# A glutamate among arginines: a nanobody on a DUF721 domain

The residue to notice on this target is a glutamate on a helix, set among arginines and a few greasy side chains. The target is a DUF721 domain-containing protein from an Actinomycetes bacterium, and the binder is a nanobody. Poses and binding effects alike are computed here, not measured.

Target: MGRDGLPPADARPSSRTSARTDRAEPVGSVLGELVRTRPWSEGMALGRLGRAWIEVVGERLAAECQPVRIQGSLLIVRASSAAWAAQVRFLAAEVARNANRLLRKEAIETVKVVVEVPR

Starting nanobody: QVQLVESGGGLVQAGGSLRLSCAASGSISSNNEMGWYRQAPGKERELVAAIASRGSADYADSVKGRFTISRDNAKNTVYLQMNSLKPEDTAVYYCNFQQLSLGRRFSDDYDYWGKGTPVTVSS

Modelled complex:
């Protein structure tokens, strides 16, 4: 049996919110949150990101790029030009972080940006 | 910091309706998502409905056509209209708020949950 009269935070999984996020936090918060919230499935995940894309990347980027595929832990984003692709790449870590927050799962490790090719 | 105040739960007979509300206050960014999750005893907490700050909504398949999520951004309040309630909808319903900011520093705290409001649907 544990030692304290209060349940430890890590022993209360179902109602605990992810008040902290991140993987850059101290080792004790690797998952940031141990909430037992069912994660989005891969098929639902892409749809979810698409519907809230403006919230994930902001209004300007959302006008010029869109998420097109999740392949393992790789999010593939298609940008309308090389200039916009560079902007997405510059913000890739923040894009992945926001996507994972929305999906409630560390689903995205890498963002790859492809550019629409004129035909 | 974001605080969430839930209301509207209770006991209702099958076929009935309830309206849940949740008001968010504190440091609220313009890019966020609010929603409702539920948890029945012995089950994982599951999404019921979520609505992004720009108004796009997502629903669990089990509630589509019966539940409607809406929000009032001026009041930072989300509502869940629950119609045609079934005993299977019995659960504790939790308000959720997520900050989704890009390019600005915010607190590491971005995911906030209400205390939960019980909903019981009797046969």
């Amino acid at each position: 049996m544990g030692r304290d009269g209060l349940p430890p935070a890590d022993a209360r999984p179902s109602s605990r919110t992810s008040a902290r996020t991140d993987r850059a936090e101290p080792v004790g918060s690797v998952l940031g949150e141990l909430v037992r919230t069912r994660p989005w499935s891969e098929g639902m995940a892409l749809g979810r990101l698409g519907r809230a894309w403006i919230e994930v990347v902001g209004e300007r980027l959302a006008a010029e790029c869109q998420p097109v595929r999740i392949q393992g832990s790789l999010l593939i984003v298609r940008a309308s030009s090389a200039a916009w692709a560079a902007q997405v790449r510059f913000l890739a870590a923040e894009v992945a972080r926001n996507a994972n927050r929305l999906l409630r799962k560390e689903a995205i490790e890498t963002v790859k940006v492809v550019v629409e090719v004129p035909r | 910091q974001v605080q969430l105040v839930e209301s509207g739960g209770g006991l209702v007979q099958a076929g009935g309706s309830l309206r849940l509300s949740c008001a968010a206050s504190g440091s609220i960014s313009s890019n966020n998502e609010m929603g409702w999750y539920r948890q029945a005893p012995g089950k994982e907490r599951e999404l019921v409905a979520a609505i992004a700050s720009r108004g796009s909504a997502d629903y669990a398949d089990s509630v589509k056509g019966r539940f409607t999520i809406s929000r009032d951004n001026a009041k930072n309040t989300v509502y869940l209209q629950m119609n045609s309630l079934k005993p299977e909808d019995t659960a504790v319903y939790y308000c959720n708020f997520q900050q989704l900011s890009l390019g600005r520093r915010f607190s590491d705290d971005y995911d906030y949950w209400g205390k939960g409001t019980p909903v019981t649907v009797s046969s």

## The site

That glutamate is the target's E55. In the starting design it takes contacts from two binder loops: N31 in CDR1, and A52, S53 and R54 in CDR2. L100 in CDR3 also packs against it. Around E55 the target is strongly basic, and the binder answers with acids: E33 faces R48, D58 faces R48 and R51, and D111 faces R104. A smaller hydrophobic patch includes the target's V57, where the binder's L102 sits beside E94.

## CDR tips over E55 and R97

The first design carries R54->N in CDR2 and Y110->D in CDR3. R54 packs on the target's I54 and E55, bonds to E55 through its backbone, and forms a salt bridge with E59. Y110 packs on R101. Under the R54->N, Y110->D variant, interaction with the target is predicted to be strongly disfavoured. The model settles on no reliable pose, so new contacts can't be read. Asparagine has no charge to pair with E59, a possible reason, though the two mutations aren't separated. The starting design remains the working design.

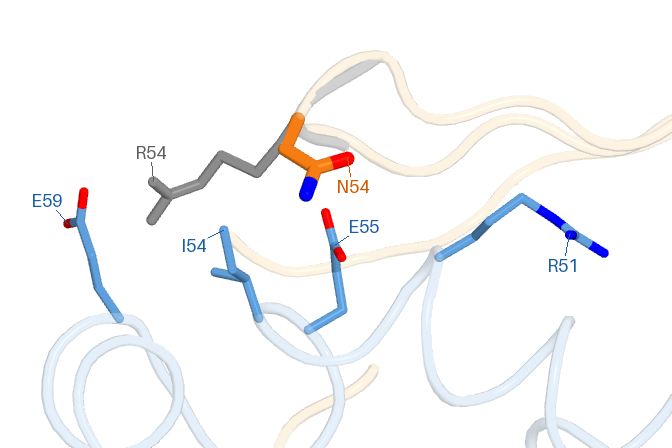
Binder mutation R54->N, old side chain gray and new one orange, with the target's R51, I54, E55 and E59 in blue. Each close-up shows one of several predicted models, with close polar atoms joined by dashes; some don't hold up in repeat predictions, and the text doesn't count them.

The next design pairs N31->G in CDR1 with F106->N in CDR3. N31 packs on the target's E55, while F106 has no lasting contact. Consequence of N31->G with F106->N: greatly strengthened binding, as modelled. Both mutations are carried forward. G31 makes only slight contact with E55, but N106 packs on and hydrogen-bonds to R97, and its backbone bonds to R101. The pose moves, bringing the binder's L100 onto N98 and R101. A polar side chain plausibly suits R97 better than phenylalanine does, but the gain belongs to the pair.

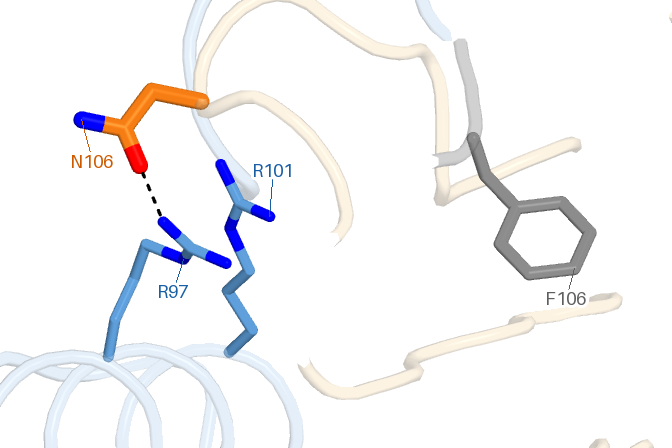
Binder mutation F106->N beside the target's R97 and R101.

N32->Y in CDR1 and L102->E in CDR3 come next. N32 only grazes the target's E55; L102 packs on V57 and E94. Due to N32->Y and L102->E, the interaction is severely undermined in the prediction, and the working design stands. No dependable pose emerges. Glutamate at 102 would put a negative charge near the target's own E94, a likely problem, although tyrosine's share is unknown.

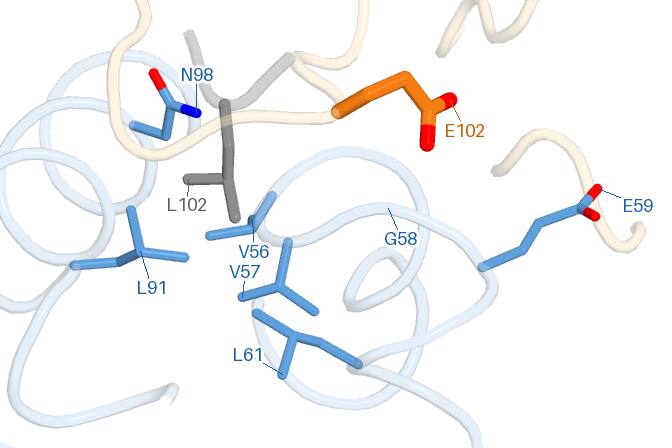
Binder mutation L102->E, with the target's V57, L91 and N98 among the residues drawn.

A single mutation follows, S101->D in CDR3. S101 lies lightly against the target's E55, R97 and N98. Now, when it comes to S101->D, predicted binding stays about where it was, and the mutation is not kept. D101 still has only light contact with R97 and N98, in a slightly moved pose. With so little contact before or after, a small effect is unsurprising.

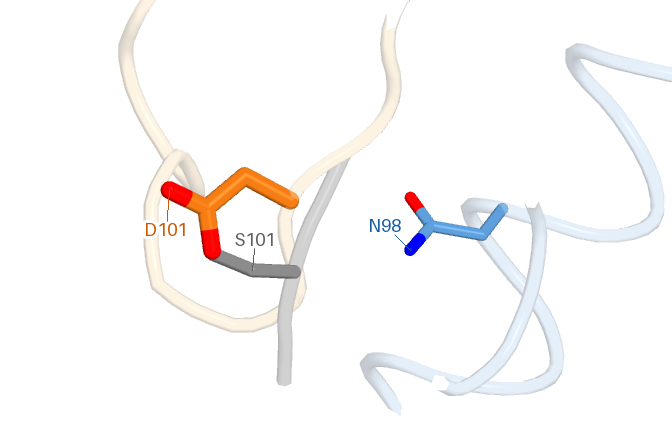
Binder mutation S101->D next to the target's N98.

## The hydrophobic patch and its acidic neighbours

This design combines L102->P and D111->E, both in CDR3. L102 packs on the target's V57 and E94, and D111 holds a salt bridge with R104. Under the L102->P, D111->E variant, interaction with the target is expected to be disfavoured, so the working design is unchanged. E111 keeps the salt bridge, but P102 only skims G58 and E94, and the binder's Q98 loses its bond to the backbone of R101. Proline probably fills the patch less well than leucine.

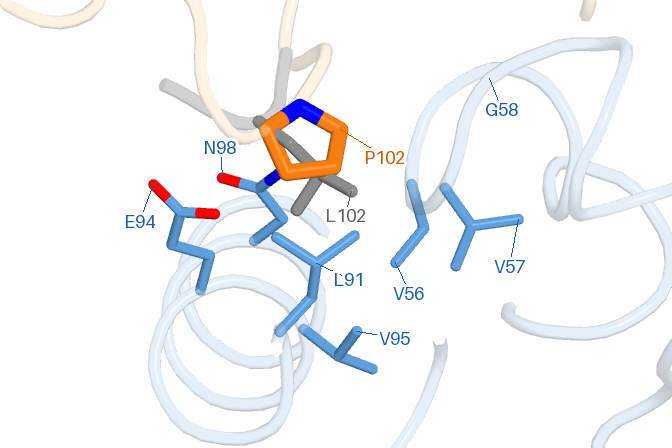
Binder mutation L102->P, with the target's V57, G58 and E94 among the residues drawn.

S56->V in CDR2 now joins L102->A. S56 packs on the target's R51, and L102 on V57 and E94. Consequence of S56->V with L102->A: much weakened binding, by prediction. Neither is kept. The pose is too uncertain to give contacts. Alanine offers far less hydrophobic surface than leucine, which may matter here, but the valine can't be excluded as a cause.

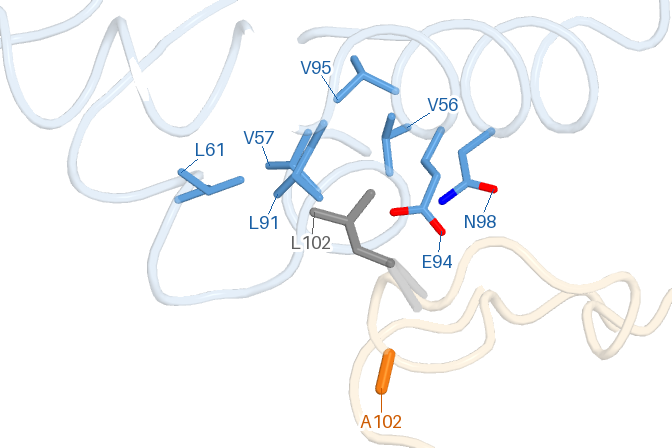
Binder mutation L102->A, with the target's V57, L91 and E94 among the residues drawn.

The following design has A52->Q in CDR2 and D111->N in CDR3. The binder's A52 packs on the target's own A52, and D111 pairs with R104. Due to A52->Q and D111->N, the interaction is heavily undermined, according to the model, and the working design carries on. Again no pose can be trusted. Asparagine lacks the charge for a salt bridge with R104, a plausible contributor alongside whatever the bulkier glutamine does.

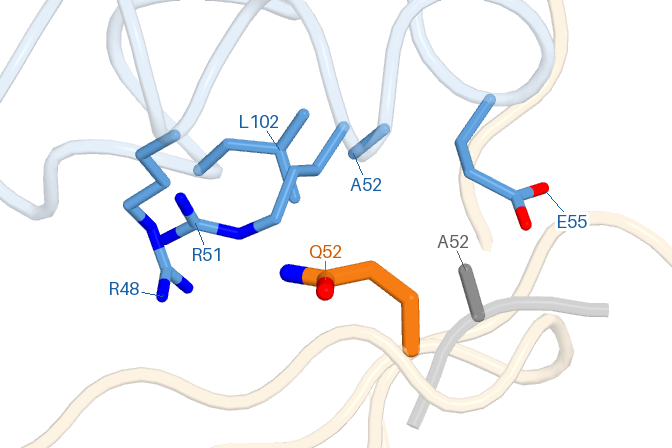
Binder mutation A52->Q, with the target's R51, A52 and E55 among the residues drawn.

Two prolines come together in E33->P and D58->P. E33 in CDR1 forms a salt bridge with the target's R48; D58 in CDR2 packs on R48 and R51 and pairs with R51. Now, when it comes to E33->P and D58->P, predicted binding gets much worse, and both are dropped. The binder lands differently: P33 packs on the target's A86, Q87 and F90, and P58 on A82. An uncharged residue at 58 can't pair with R51, which may contribute, but the two prolines aren't told apart.

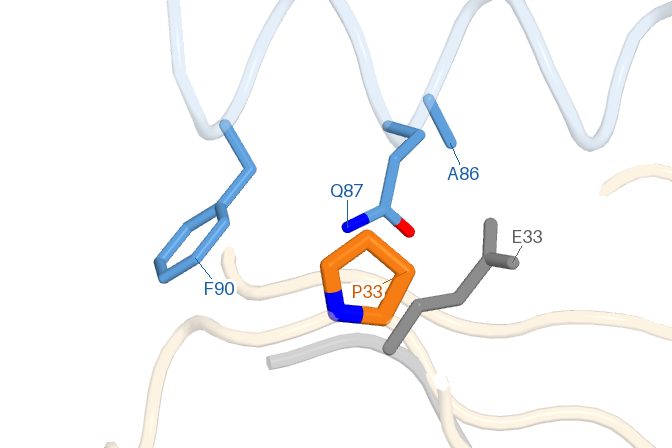
Binder mutation E33->P near the target's A86, Q87 and F90.

Here A52->S in CDR2 accompanies L102->A in CDR3. The binder's A52 packs on the target's A52, and L102 on V57 and E94. Under the A52->S, L102->A variant, interaction with the target is predicted to be strongly disfavoured; the working design stays. S52 still packs on the target's A52, whereas A102 has only faint contact with V57, E94 and N98. The loss of leucine's bulk is the likelier reason, though not an isolated one.

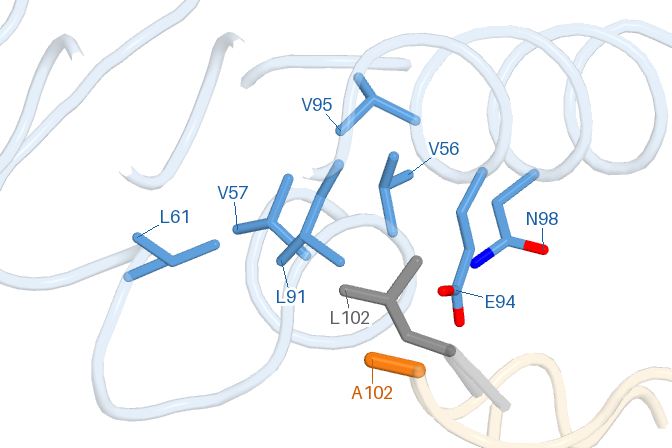
Binder mutation L102->A, with the target's V57, E94 and N98 among the residues drawn.

## The middle of CDR3

L100->Q stands alone in the next design. In the working pose, L100 packs on the target's N98 and R101. Consequence of L100->Q: much weakened binding, as computed, and the leucine stays. No firm pose remains to examine. As the only change, it points to position 100 itself; glutamine probably gives up useful hydrophobic contact.

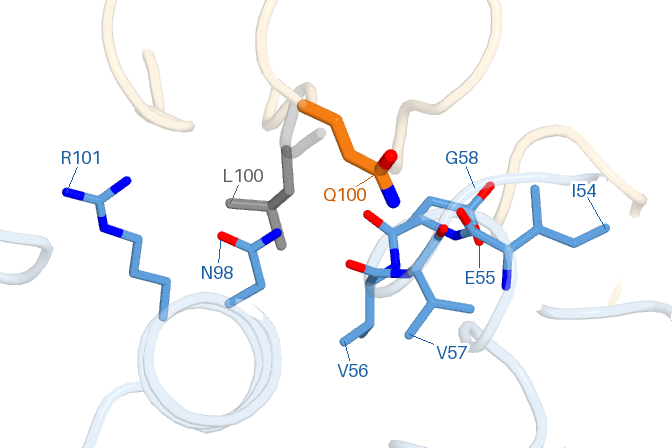
Binder mutation L100->Q, with the target's E55, N98 and R101 among the residues drawn.

Another single mutation is Q98->L. Q98's side chain hydrogen-bonds to the backbone of the target's R101. Due to Q98->L, the interaction is reinforced in the prediction, and leucine enters the working design. L98 packs on the target's L102, a natural match of one hydrophobic side chain with another. The pose shifts too: the binder's L102 gains packing on L91 and D109 a salt bridge with R97, while Y110 no longer packs on R101.

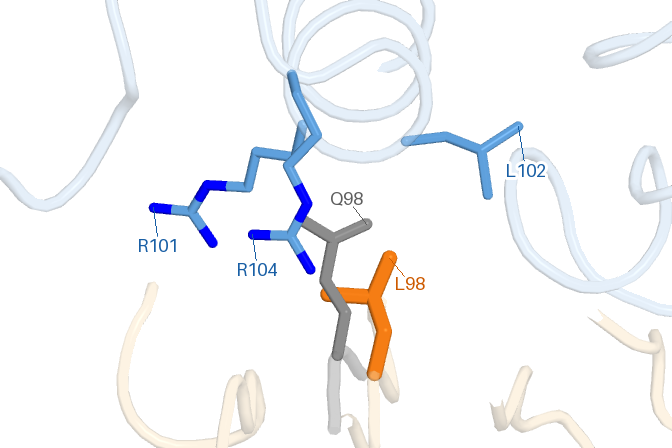
Binder mutation Q98->L near the target's R101, L102 and R104.

D109->N and Y110->D are neighbours in CDR3. D109 now forms salt bridges with the target's R97 and R101; Y110 has no lasting contact. Now, when it comes to D109->N and Y110->D, binding is predicted to stay about where it was, and neither is adopted. N109 makes no lasting contact, D110 lightly meets R101, and the binder's L102 loses its packing on L91. The contacts don't show what offsets these losses.

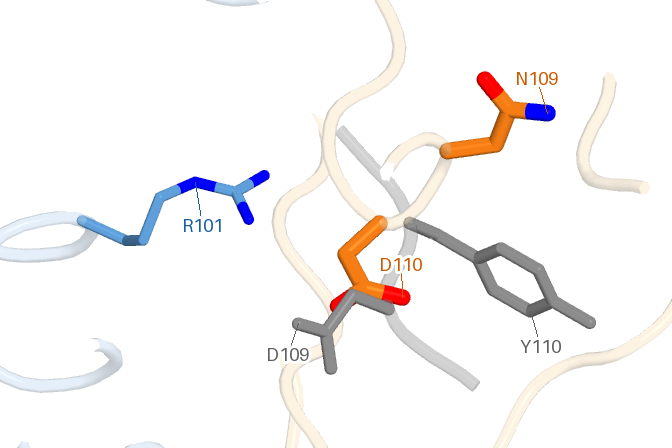
Binder mutations D109->N and Y110->D beside the target's R101.

## CDR1 and CDR2 against the basic face

G31->I in CDR1 is combined with A52->S in CDR2. G31 lightly touches the target's E55, and the binder's A52 packs on the target's A52. Under the G31->I, A52->S variant, interaction with the target is expected to be strongly disfavoured, leaving the working design as it is. I31 finds no lasting contact, and S52 packs on E55 instead. N32 gains a hydrogen bond to E55, but D109 loses its salt bridge with R97. Bulky, greasy isoleucine may sit poorly near a charged glutamate.

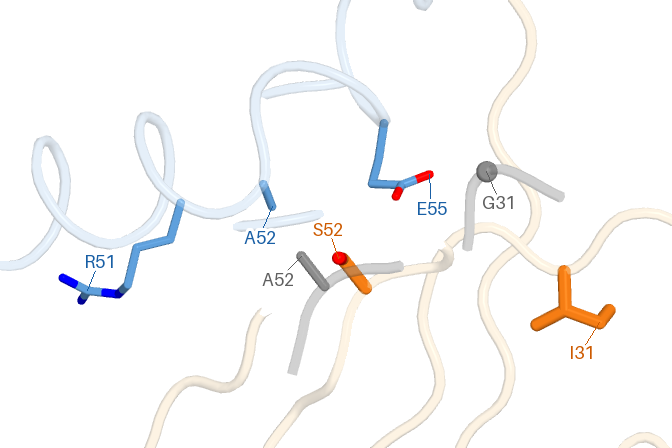
Binder mutations G31->I and A52->S, with the target's R51, A52 and E55.

The glycine changes again in G31->P, alongside S56->V. G31 grazes the target's E55; S56 packs on R51. Consequence of G31->P with S56->V: much weakened binding, in the model's view, and neither is carried forward. P31 packs on E55 and V56 still packs on R51, so their own contacts don't explain the result. Elsewhere, the binder's A52 and D58 lose packing, on the target's A52 and on R48 and R51 respectively.

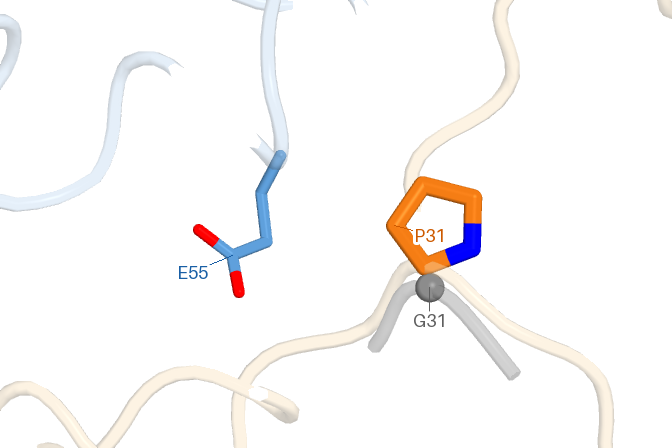
Binder mutation G31->P beside the target's E55.

D58->I now comes with L102->V. D58 packs on and pairs with the target's R48 and R51, and L102 packs on V57, L91, E94 and V95. Due to D58->I and L102->V, the interaction is badly undermined, by prediction, and both original residues remain. I58 packs on R48 without any salt bridge; V102 keeps its packing except on V95. Losing the acid beside two arginines is a probable factor, but valine's part is unresolved.

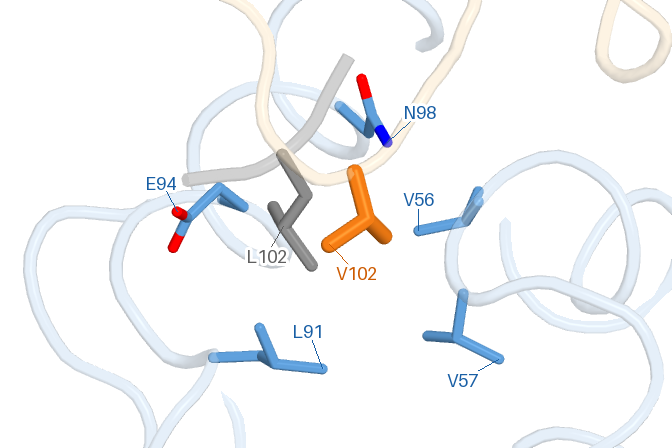
Binder mutation L102->V, with the target's V57, L91 and E94 among the residues drawn.

L100->S and S101->H alter adjacent CDR3 positions. L100 packs on the target's N98 and R101, while S101 bonds to N98 through its backbone. Now, when it comes to L100->S and S101->H, predicted binding gets much worse, and the working design holds. S100 packs on E55 and hydrogen-bonds to N98; H101 has no lasting contact. Small, polar serine likely can't replace leucine's hydrophobic surface, though histidine may add to the loss.

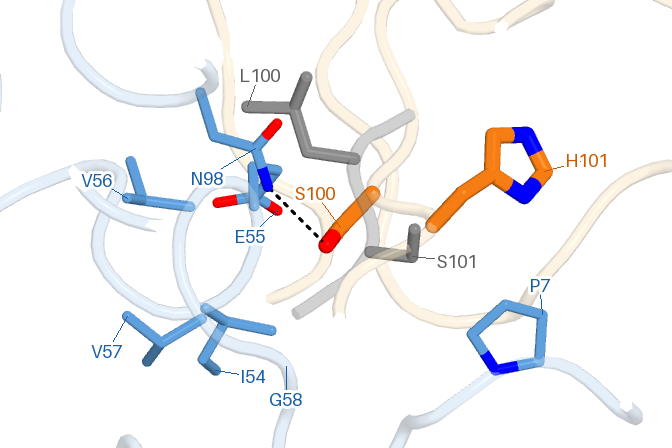
Binder mutations L100->S and S101->H, with the target's E55, V57 and N98 among the residues drawn.

E33->R in CDR1 is paired with R105->K in CDR3. E33 forms a salt bridge with the target's R48; R105 pairs with E94 but also lies near the like-charged R97. Under the E33->R, R105->K variant, interaction with the target is predicted to be favoured, and both mutations join the working design. R33 packs on the target's L102 despite lying close to R38, and K105 has no lasting contact. S30 gains a hydrogen bond to E59, Y37 packs on V35, and E44 on R36. These new contacts may outweigh the lost charge pairs, but the contacts alone don't settle why.

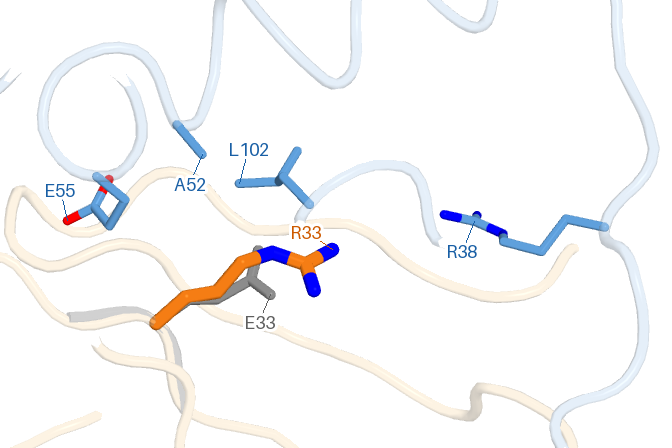
Binder mutation E33->R, with the target's R38, A52, E55 and L102.

The best design overall therefore carries N31->G, E33->R, Q98->L, R105->K and F106->N, and is predicted to bind far better than the starting nanobody.

Final nanobody: QVQLVESGGGLVQAGGSLRLSCAASGSISSGNRMGWYRQAPGKERELVAAIASRGSADYADSVKGRFTISRDNAKNTVYLQMNSLKPEDTAVYYCNFLQLSLGRKNSDDYDYWGKGTPVTVSS

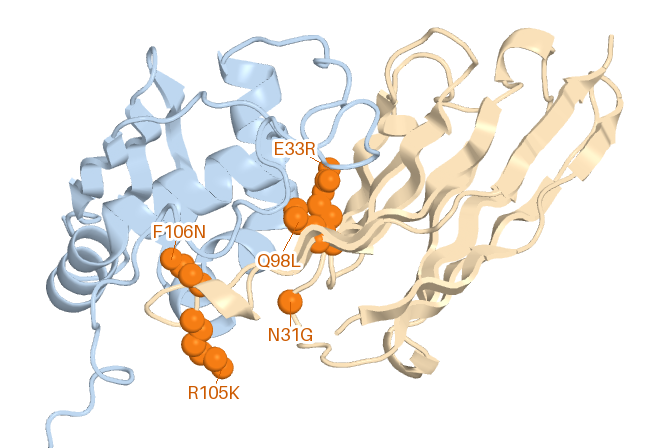
The whole final complex, target pale blue and binder pale orange, with the side chains that differ from the start as orange spheres.

## What this target wants from a binder

The predictions favor a hydrophobic CDR3 core. Leucine at 98 meets the target's L102, and leucine at 100 packs on N98 and R101; single mutations support both choices. Leucine at 102 fits the patch around V57 and E94. Glutamate, proline, alanine and valine all do worse there, though always alongside another mutation.

Around that core, the basic face favors well-placed acids. Keep D58 against R38 and R51, and an acid at 111 against R104. Not every charge pair counts equally: D109 can go, together with Y110, at little predicted cost, and arginine at 33 is acceptable alongside lysine at 105.

Near E55, the predictions favor glycine at 31, S53 bonding to the glutamate, and a small alanine at 52. R54 and S56 are best left alone, although their replacements were only tested in pairs. Asparagine at 106 suits R97, with its credit shared with glycine 31. Position 101 tolerates aspartate.

Avoid polar or shortened side chains in the leucine core, a negative charge at 102, and uncharged residues at 58.